# Editing a minibinder against a histidine phosphatase family protein

The starting design is a 64-residue helical minibinder, and its target is a histidine phosphatase family protein from Actinomycetota. All structures and binding effects described here are computed, not measured.

Target sequence: MLILLRHGQTTANAQALLQGHIDLPLDNEGVAQAMRCGVHIRSQYPNARVVSSPLQRAQQTAAAISDEVEVDERFIELNYGDWDGVALREVDQQQWAQWRQDPHFRPPNGETLVELDVRVRPALEELFAESKERDIVVVSHVSPIKCAITWALGVGPEVTWRCHLDRASICRVSHGARGPSLSGMNETAHLL

Starting binder: SESEEEEEILKNVVDQLEEMLENSSEEDREDSFLYLLEMMLFEGYDQSVIERFIEAFEKYIAEQ

Folding the sequences together gives this model.
């Protein structure tokens, strides 16, 4: 099983800021979410290999699961460039609309969705292949996990705008007869 | 608790909405709302916050 965990809450989430590479730690609620994820994942996947984005919020969330966390740079959040850490209302509306419509659009000094896809898909293919022998938990962010959803479904990037991922939510990709199967999306029962 | 934190999150996004709406023409207000809503959905805001955010916009329009 390949398990995709979105990191817990940070102060940027609470303050309505766009959060890319800004390296904020979990806030108190985020720590509580990570602890609940840790209890749940250790119960369901006791021997899982844990892989994390390099960002603090992901590594802190992963540390609640295992003492042995491997960092994989390919799972870092989208580089929002100049949009990073900016209040949602302050992002240029025309540029946001272009970005939504065109996966080749680059946020100023940032990364395109196509570039994110190019770095994340090889990592997913490697870990999914390994997940046949041992469960793997990847702790990452909204954009890389949505890339994993599009990859598992074999669909285009427009699906990114039609799915929702809560903080500290779980997606599950199993081995189906035709390759990856999205067997769970945005699971939050462990947070109650 | 979650209730207090949810209220803080809601206050912050509603404050941003109201500022955008006050700086928008009457014709553009729905587009400004939908823009901010889309960003909140992309960032994964809790469904309860999303529903209350929509209600805040509906109330704002009704009071104009």
């Amino acid at each position: 099983m390949l398990i995709l965990l979105r990191h817990g809450q940070t102060t940027a989430n609470a303050q309505a800021l766009l959060q890319g590479h800004i390296d904020l730690p979990l806030d108190n609620e985020g720590v509580a979410q990570a602890m609940r994820c840790g209890v749940h994942i250790r119960s369901q996947y006791p021997n899982a290999r844990v892989v994390s984005s390099p960002l603090q919020r992901a590594q802190q969330t992963a540390a609640a699961i295992s003492d042995e966390v491997e960092v994989d740079e390919r799972f870092i959040e989208l580089n929002y460039g100049d949009w990073d850490g900016v209040a949602l209302r302050e992002v240029d509306q025309q540029q946001w609309a272009q970005w939504r419509q065109d996966p080749h659009f680059r946020p100023p000094n940032g990364e395109t969705l196509v570039e994110l896809d190019v770095r994340v898909r090889p990592a997913l293919e490697e870990l999914f292949a390994e997940s046949k022998e041992r469960d793997i938990v990847v702790v990452s962010h909204v954009s890389p996990i949505k890339c994993a959803i599009t990859w598992a479904l074999g669909v285009g990037p427009e699906v990114t705008w039609r799915c929702h991922l809560d903080r500290a939510s779980i997606c599950r990709v199993s081995h189906g007869a035709r390759g990856p199967s999205l067997s769970g999306m945005n699971e939050t029962a462990h947070l109650l | 608790s979650e209730s207090e934190e949810e209220e803080e999150i809601l206050k912050n996004v509603v404050d941003q909405l109201e500022e955008m709406l006050e700086n928008s023409s009457e014709e553009d207000r729905e587009d400004s709302f939908l823009y901010l809503l889309e960003m909140m959905l992309f960032e994964g805001y809790d469904q309860s916050v999303i529903e209350r955010f929509i209600e805040a916009f509906e109330k704002y329009i009704a009071e104009q």

The binder's first helix runs past target Glu29, Ala14, Ala16 and Arg89. Its second helix lies across target Leu88, Val91, Trp96, Trp99 and Trp161, and the following loop approaches target His164, Asp166 and Arg167. Each step edits the best design so far, called the reference, and is compared with it.

## Step 1: Y45K

Binder Tyr45, in the loop after helix 2, rests against target Leu88, and its backbone hydrogen-bonds to target His164. With lysine here, predicted affinity is lower, and the reference stays.

The model cannot place this binder with confidence, so its contacts are unknown. A flexible, charged chain is plausibly a poor substitute for a ring beside leucine.

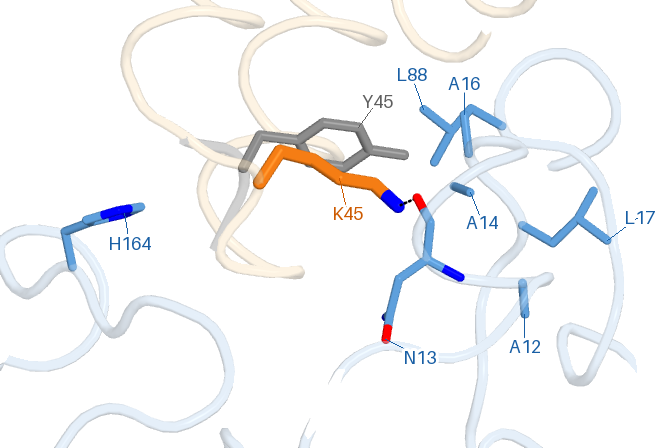
Y45K near target Asn13, Leu17, Leu88 and His164, with the old side chain in gray, the new one in orange and target residues in blue. These views use one predicted model apiece and draw its polar contacts as dashes; the text follows the consensus of the predictions, so the two can differ.

## Step 2: Y45L

The same tyrosine, lying against target Leu88, now becomes leucine. The predicted effect is negative, and the edit is dropped.

Again no reliable binding arrangement emerges. Hydrophobicity alone seems insufficient, which suggests that tyrosine's reach or flat shape matters.

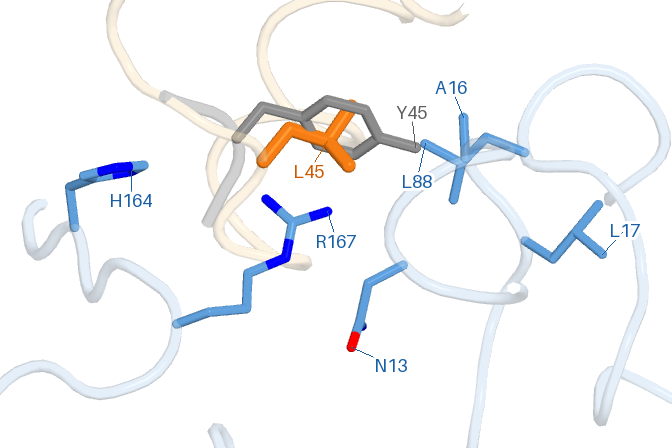
Y45L with target Leu17, Leu88, His164 and Arg167.

## Step 3: E38D

Binder Glu38, on helix 2, hydrogen-bonds to target Trp96, forms a salt bridge with Arg100 and leans on Arg100 and Trp161. The aspartate version comes out ahead in the prediction and becomes the reference.

Asp38 keeps the hydrogen bond and salt bridge, although it no longer lies against Trp161 in this model. A shorter acid may make the same polar interactions while giving up less flexibility.

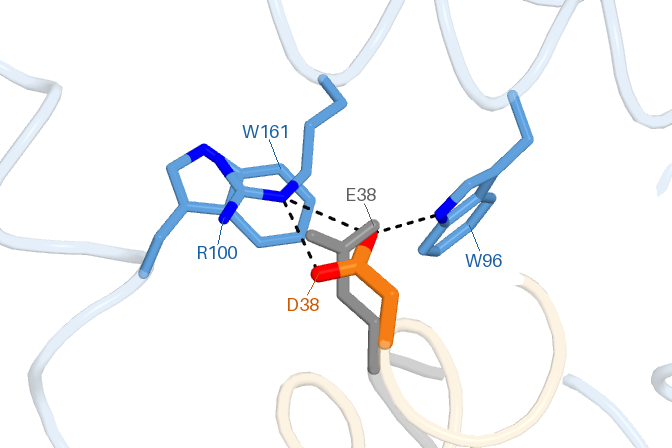
E38D among target Trp96, Arg100 and Trp161.

## Step 4: M39I

In the reference, binder Met39 on helix 2 touches target Leu18, Leu88, Val91 and Trp96. Predicted affinity is higher with isoleucine, and the edit is carried forward.

Ile39 retains only Leu88 and Trp96, so added contact does not explain the gain. Its compact, less flexible shape may suit this hydrophobic spot better.

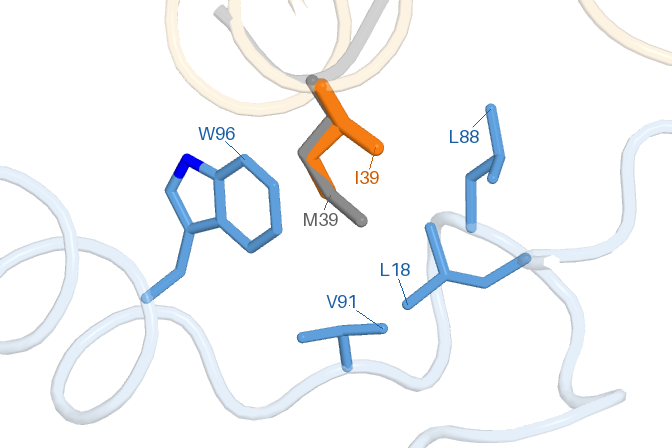
M39I with target Leu18, Leu88, Val91 and Trp96.

## Step 5: F42M

Binder Phe42 sits among target Trp96, Trp99 and Trp161, with a backbone hydrogen bond to Lys146. Methionine is predicted to be harmful, so phenylalanine stays.

Met42 reaches the same tryptophans but loses the hydrogen bond, while binder Glu43 gains contact with target Tyr80. A rigid aromatic ring probably fills this tryptophan-lined site better than a slender chain.

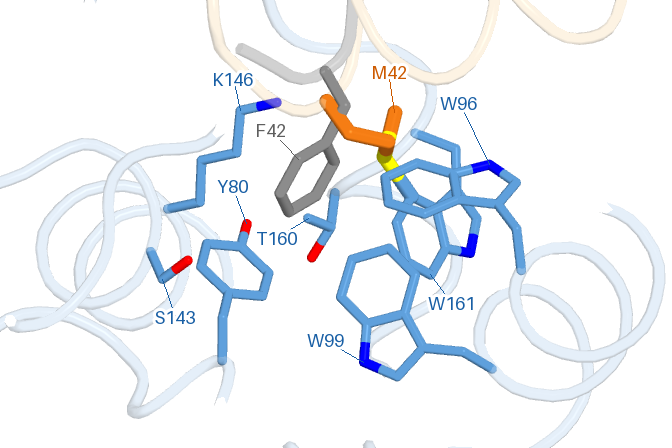
F42M with target Trp96, Trp99, Lys146 and Trp161.

## Step 6: Y45H

Histidine replaces binder Tyr45, which still contacts target Leu88 and bonds through its backbone to His164. This design comes out behind in the prediction and is set aside.

His45 only grazes target Asn13, Leu88 and Asp166, and the His164 bond is gone, although binder Tyr35 picks up contact with target Val91. The smaller, more polar ring apparently cannot cover Leu88 as tyrosine does.

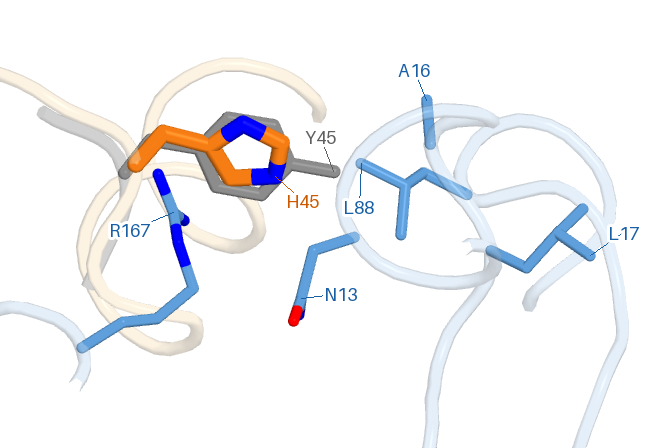
His45 from the Y45H edit beside target Asn13, Leu88 and Arg167.

## Step 7: E19V

Binder Glu19, on helix 1, lies along target Arg89 and forms a salt bridge with it. Valine is predicted to be harmless but brings no clear gain, so the reference is unchanged.

Val19 still touches Arg89 without the charge pairing. The salt bridge may contribute little overall, as is common when water competes for both partners.

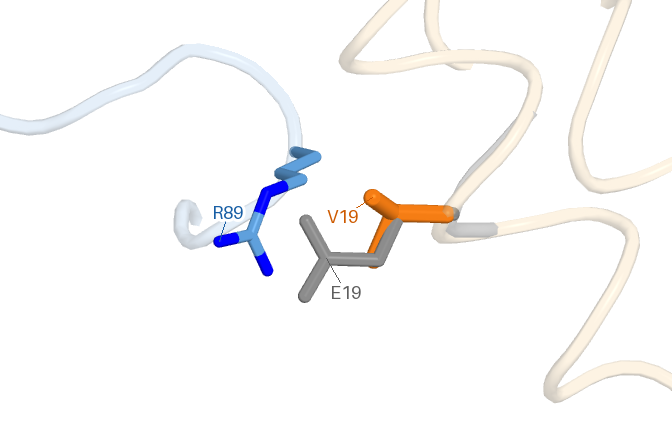
E19V next to target Arg89.

## Step 8: Y35F

Binder Tyr35, on helix 2, rests on target Gln93 and Trp96 and hydrogen-bonds to the backbone of Leu88 and Val91. Phenylalanine removes its hydroxyl. The predicted effect is strongly positive, making this the new reference.

Phe35 gives up the hydrogen bonds and settles against Val91, Gln93 and Trp96, while binder Leu36 gains contact with target Arg89. The hydroxyl may have cost more to strip of water than its bonds repaid, or held the ring away from a closer fit.

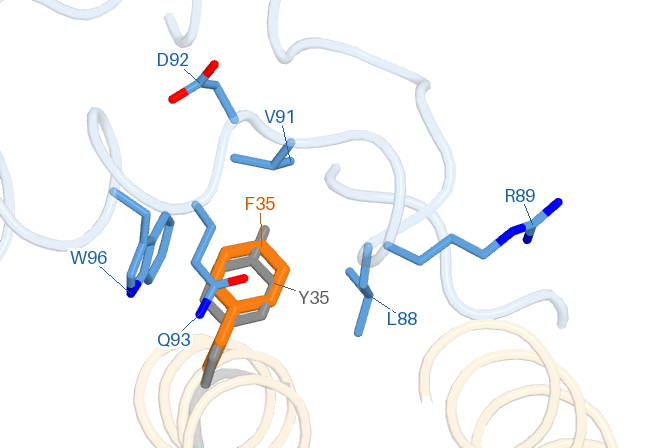
Y35F with target Leu88, Val91, Gln93 and Trp96.

## Step 9: L36R/I39D

Binder Leu36 contacts target Leu88 and Arg89, and binder Ile39 contacts Leu88 and Trp96. Both become charged. Predicted affinity is much lower, and neither edit is kept.

The complex has no dependable modelled arrangement. Burying charges against Leu88 is likely costly, and Arg36 could also repel target Arg89, but the two edits' effects cannot be separated.

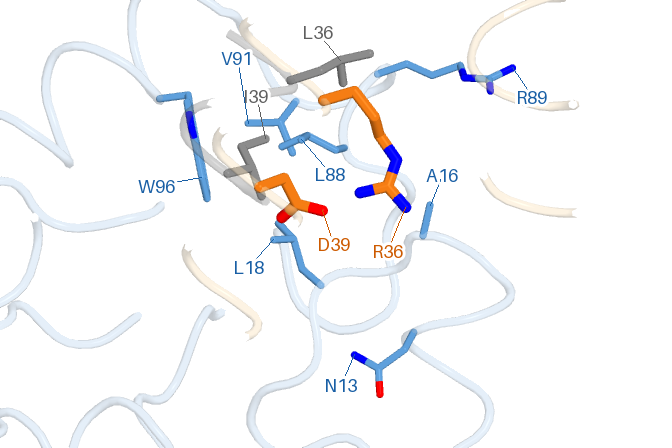
L36R/I39D near target Leu18, Leu88, Arg89 and Trp96.

## Step 10: E5S/D46S

Binder Glu5 lies against target Glu29. Binder Asp46 forms a salt bridge with target Arg167 but is also near the like-charged Asp166. Changing both to serine is predicted to be helpful, and the pair enters the reference.

Ser5 still touches Glu29 and adds a hydrogen bond to target Gln9, while the backbone of binder Glu2 now bonds to Glu29. Ser46 loses the salt bridge and only brushes Asp166. Less repulsion between acids is a reasonable explanation, though neither edit can be credited alone.

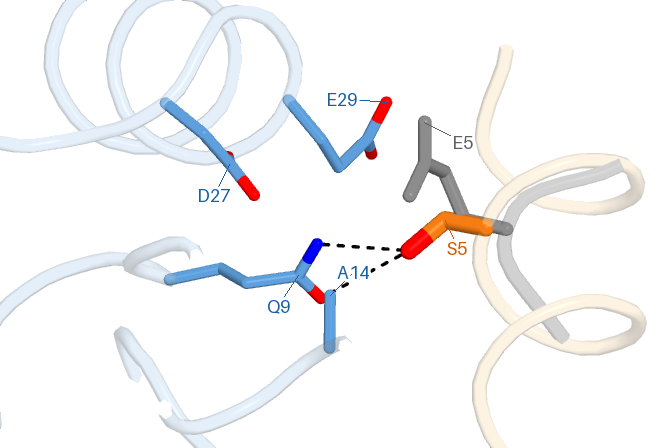
E5S with target Gln9, Ala14, Asp27 and Glu29.

## Step 11: V13E

Binder Val13, on helix 1, makes only faint contact with target Ala16. With glutamate, the design falls far behind in the prediction and is discarded.

Glu13 finds no lasting partner on the target. Helix 1 also loses the hydrogen bonds from Glu2 to target Glu29 and from Ser5 to target Gln9, along with Asn12's contact with target Gln15. Valine may help seat this helix in a way that a longer, charged residue cannot.

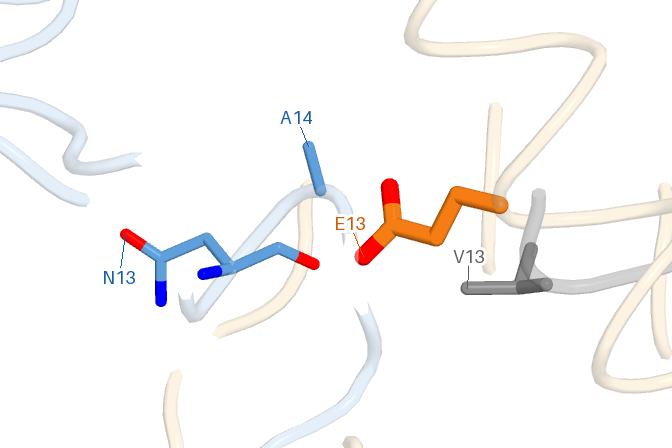
V13E near target Asn13 and Ala14, with the old binder laid onto the new pose.

## Step 12: I9F/M20N

On helix 1, binder Ile9 touches target Ala14, and binder Met20 lies against target Arg89. They become phenylalanine and asparagine. The predicted effect is strongly negative, so the reference stands.

Phe9 spreads over target Asn13, Ala14 and Ala16, and binder Phe35 gains contact with target Asp92, but Asn20 hardly reaches Arg89. The ring may crowd the interface, or the lost methionine contact may matter; this pair does not show which.

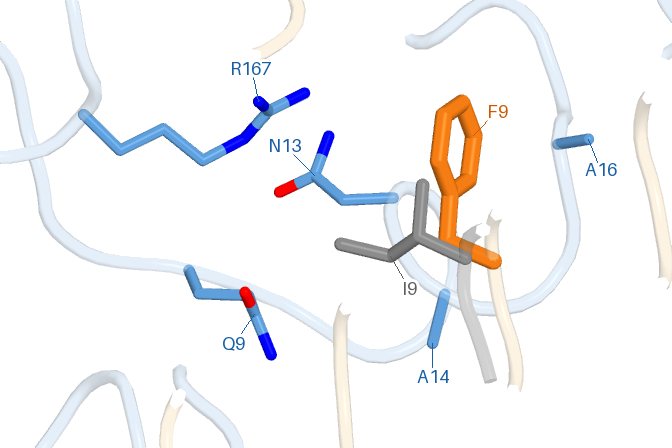
I9F with target Asn13, Ala14 and Ala16.

## Step 13: I39L/Y45V

Binder Ile39, against target Leu88 and Trp96, becomes leucine, and binder Tyr45, also against Leu88, becomes valine. Predicted affinity is far lower, and both edits are dropped.

Leu39 keeps those contacts and adds target Val91, whereas Val45 leaves Leu88 and merely skims His164 and Arg167. Binder Phe42 gains contact with target Tyr80 but loses its bond to Lys146. The hydrogen bond from binder Glu43 to Tyr80 and the contact of binder Leu36 with Arg89 also disappear. Earlier steps make the loss of Tyr45 a likely contributor, but leucine's share is unknown.

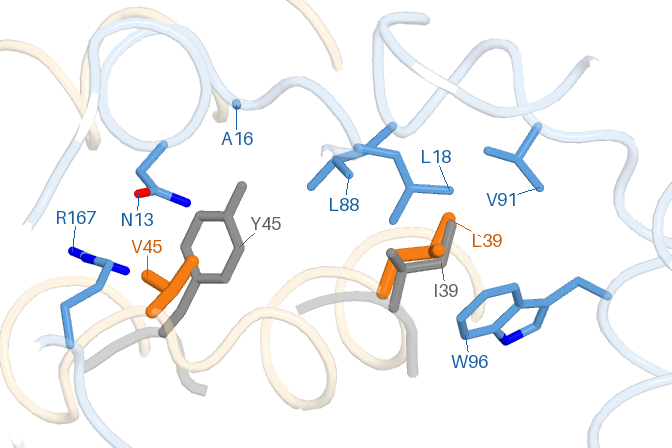
I39L/Y45V with target Leu88, Val91, Trp96 and Arg167.

## Step 14: E43A

Binder Glu43, at the end of helix 2, lies against target Leu18 and Tyr80 and hydrogen-bonds to Tyr80, while its backbone bonds to Arg6. Alanine is predicted to be harmful and is not retained.

Ala43 keeps only the backbone bond, and binder Glu2 loses its bond to target Glu29. Glutamate probably supplies both the length to touch Leu18 and an acceptor for Tyr80's hydroxyl.

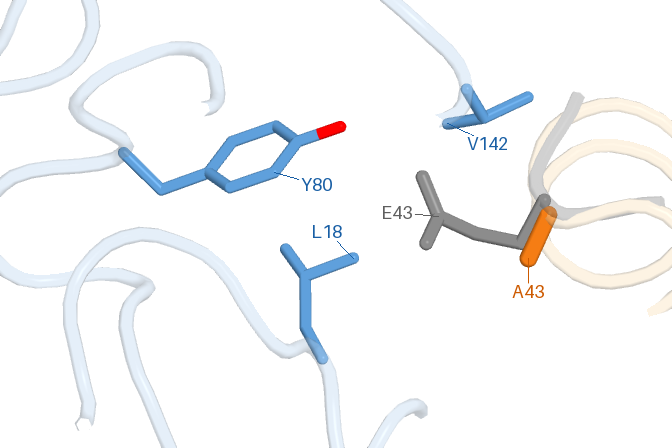
E43A with target Leu18, Tyr80 and Val142.

## Step 15: I39Y

Tyrosine replaces binder Ile39, which sits against target Leu88 and Trp96. The design comes out well behind in the prediction, so isoleucine remains.

The model gives no trustworthy placement. A site that accommodates methionine and isoleucine may lack room for a large, rigid ring with a polar tip.

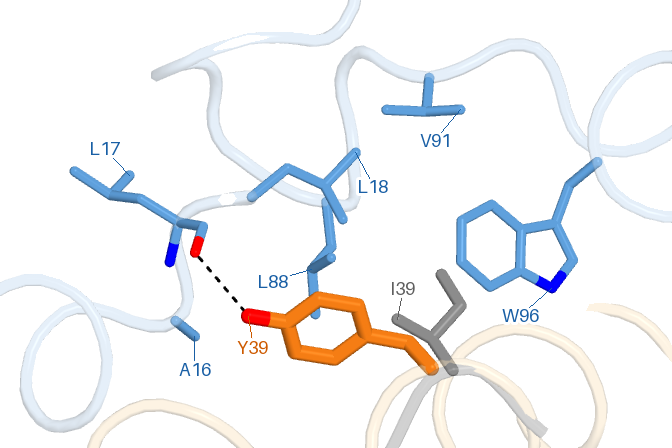
I39Y among target Leu18, Leu88, Val91 and Trp96.

## Step 16: I61V

Binder Ile61, on helix 3, has no persistent contact with the target. Valine leaves predicted affinity essentially unchanged, and the reference is kept.

Val61 is likewise out of contact, which probably explains why losing a methyl group matters so little.

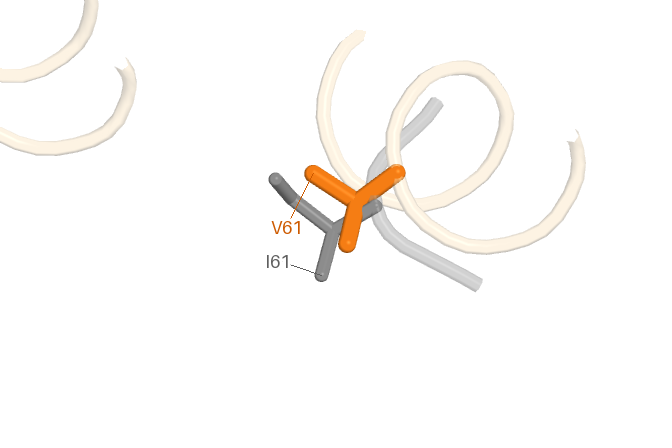
I61V, with no target residue close enough to be drawn.

## The resulting design

The best design is the reference from step 10, carrying E5S/Y35F/E38D/M39I/D46S. Its predicted affinity is much higher than that of the start, and its interface is modelled with confidence.

Final binder: SESESEEEILKNVVDQLEEMLENSSEEDREDSFLFLLDIMLFEGYSQSVIERFIEAFEKYIAEQ

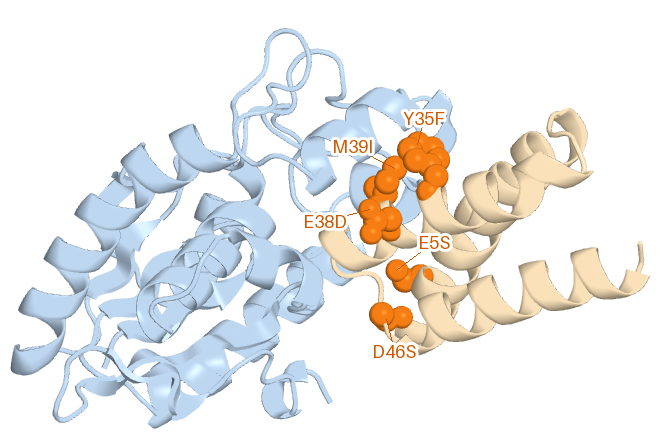
The whole final complex, with the target in pale blue, the binder in pale orange and side chains that differ from the start as orange spheres.

## What this target wants

The predictions favor a largely hydrophobic helix 2 over target Leu88, Val91 and the tryptophans. They prefer phenylalanine to tyrosine at binder position 35, compact isoleucine at 39, and phenylalanine to methionine at 42. Binder Leu36 and Tyr45 also cover Leu88, and no replacement tried matches that tyrosine. The favored polar partners are a short acid at 38 for target Trp96 and Arg100, and glutamate at 43 for target Tyr80.

On helix 1, binder Asn12 and Gln16 hydrogen-bond to the target backbone in the model, though neither is tested. The predictions favor keeping valine at 13 and, as a pair, Ile9 and Met20, while the salt bridge from 19 appears dispensable. They also favor serines at 5 and 46 together, where acids would face target Glu29 and Asp166.

The changes to avoid, by these predictions, are a bulky ring at 39, charges at 36 and 39 together, glutamate at 13, and trimming away the side chains at 43 or 45. Fit appears to matter more than the sheer amount of contact.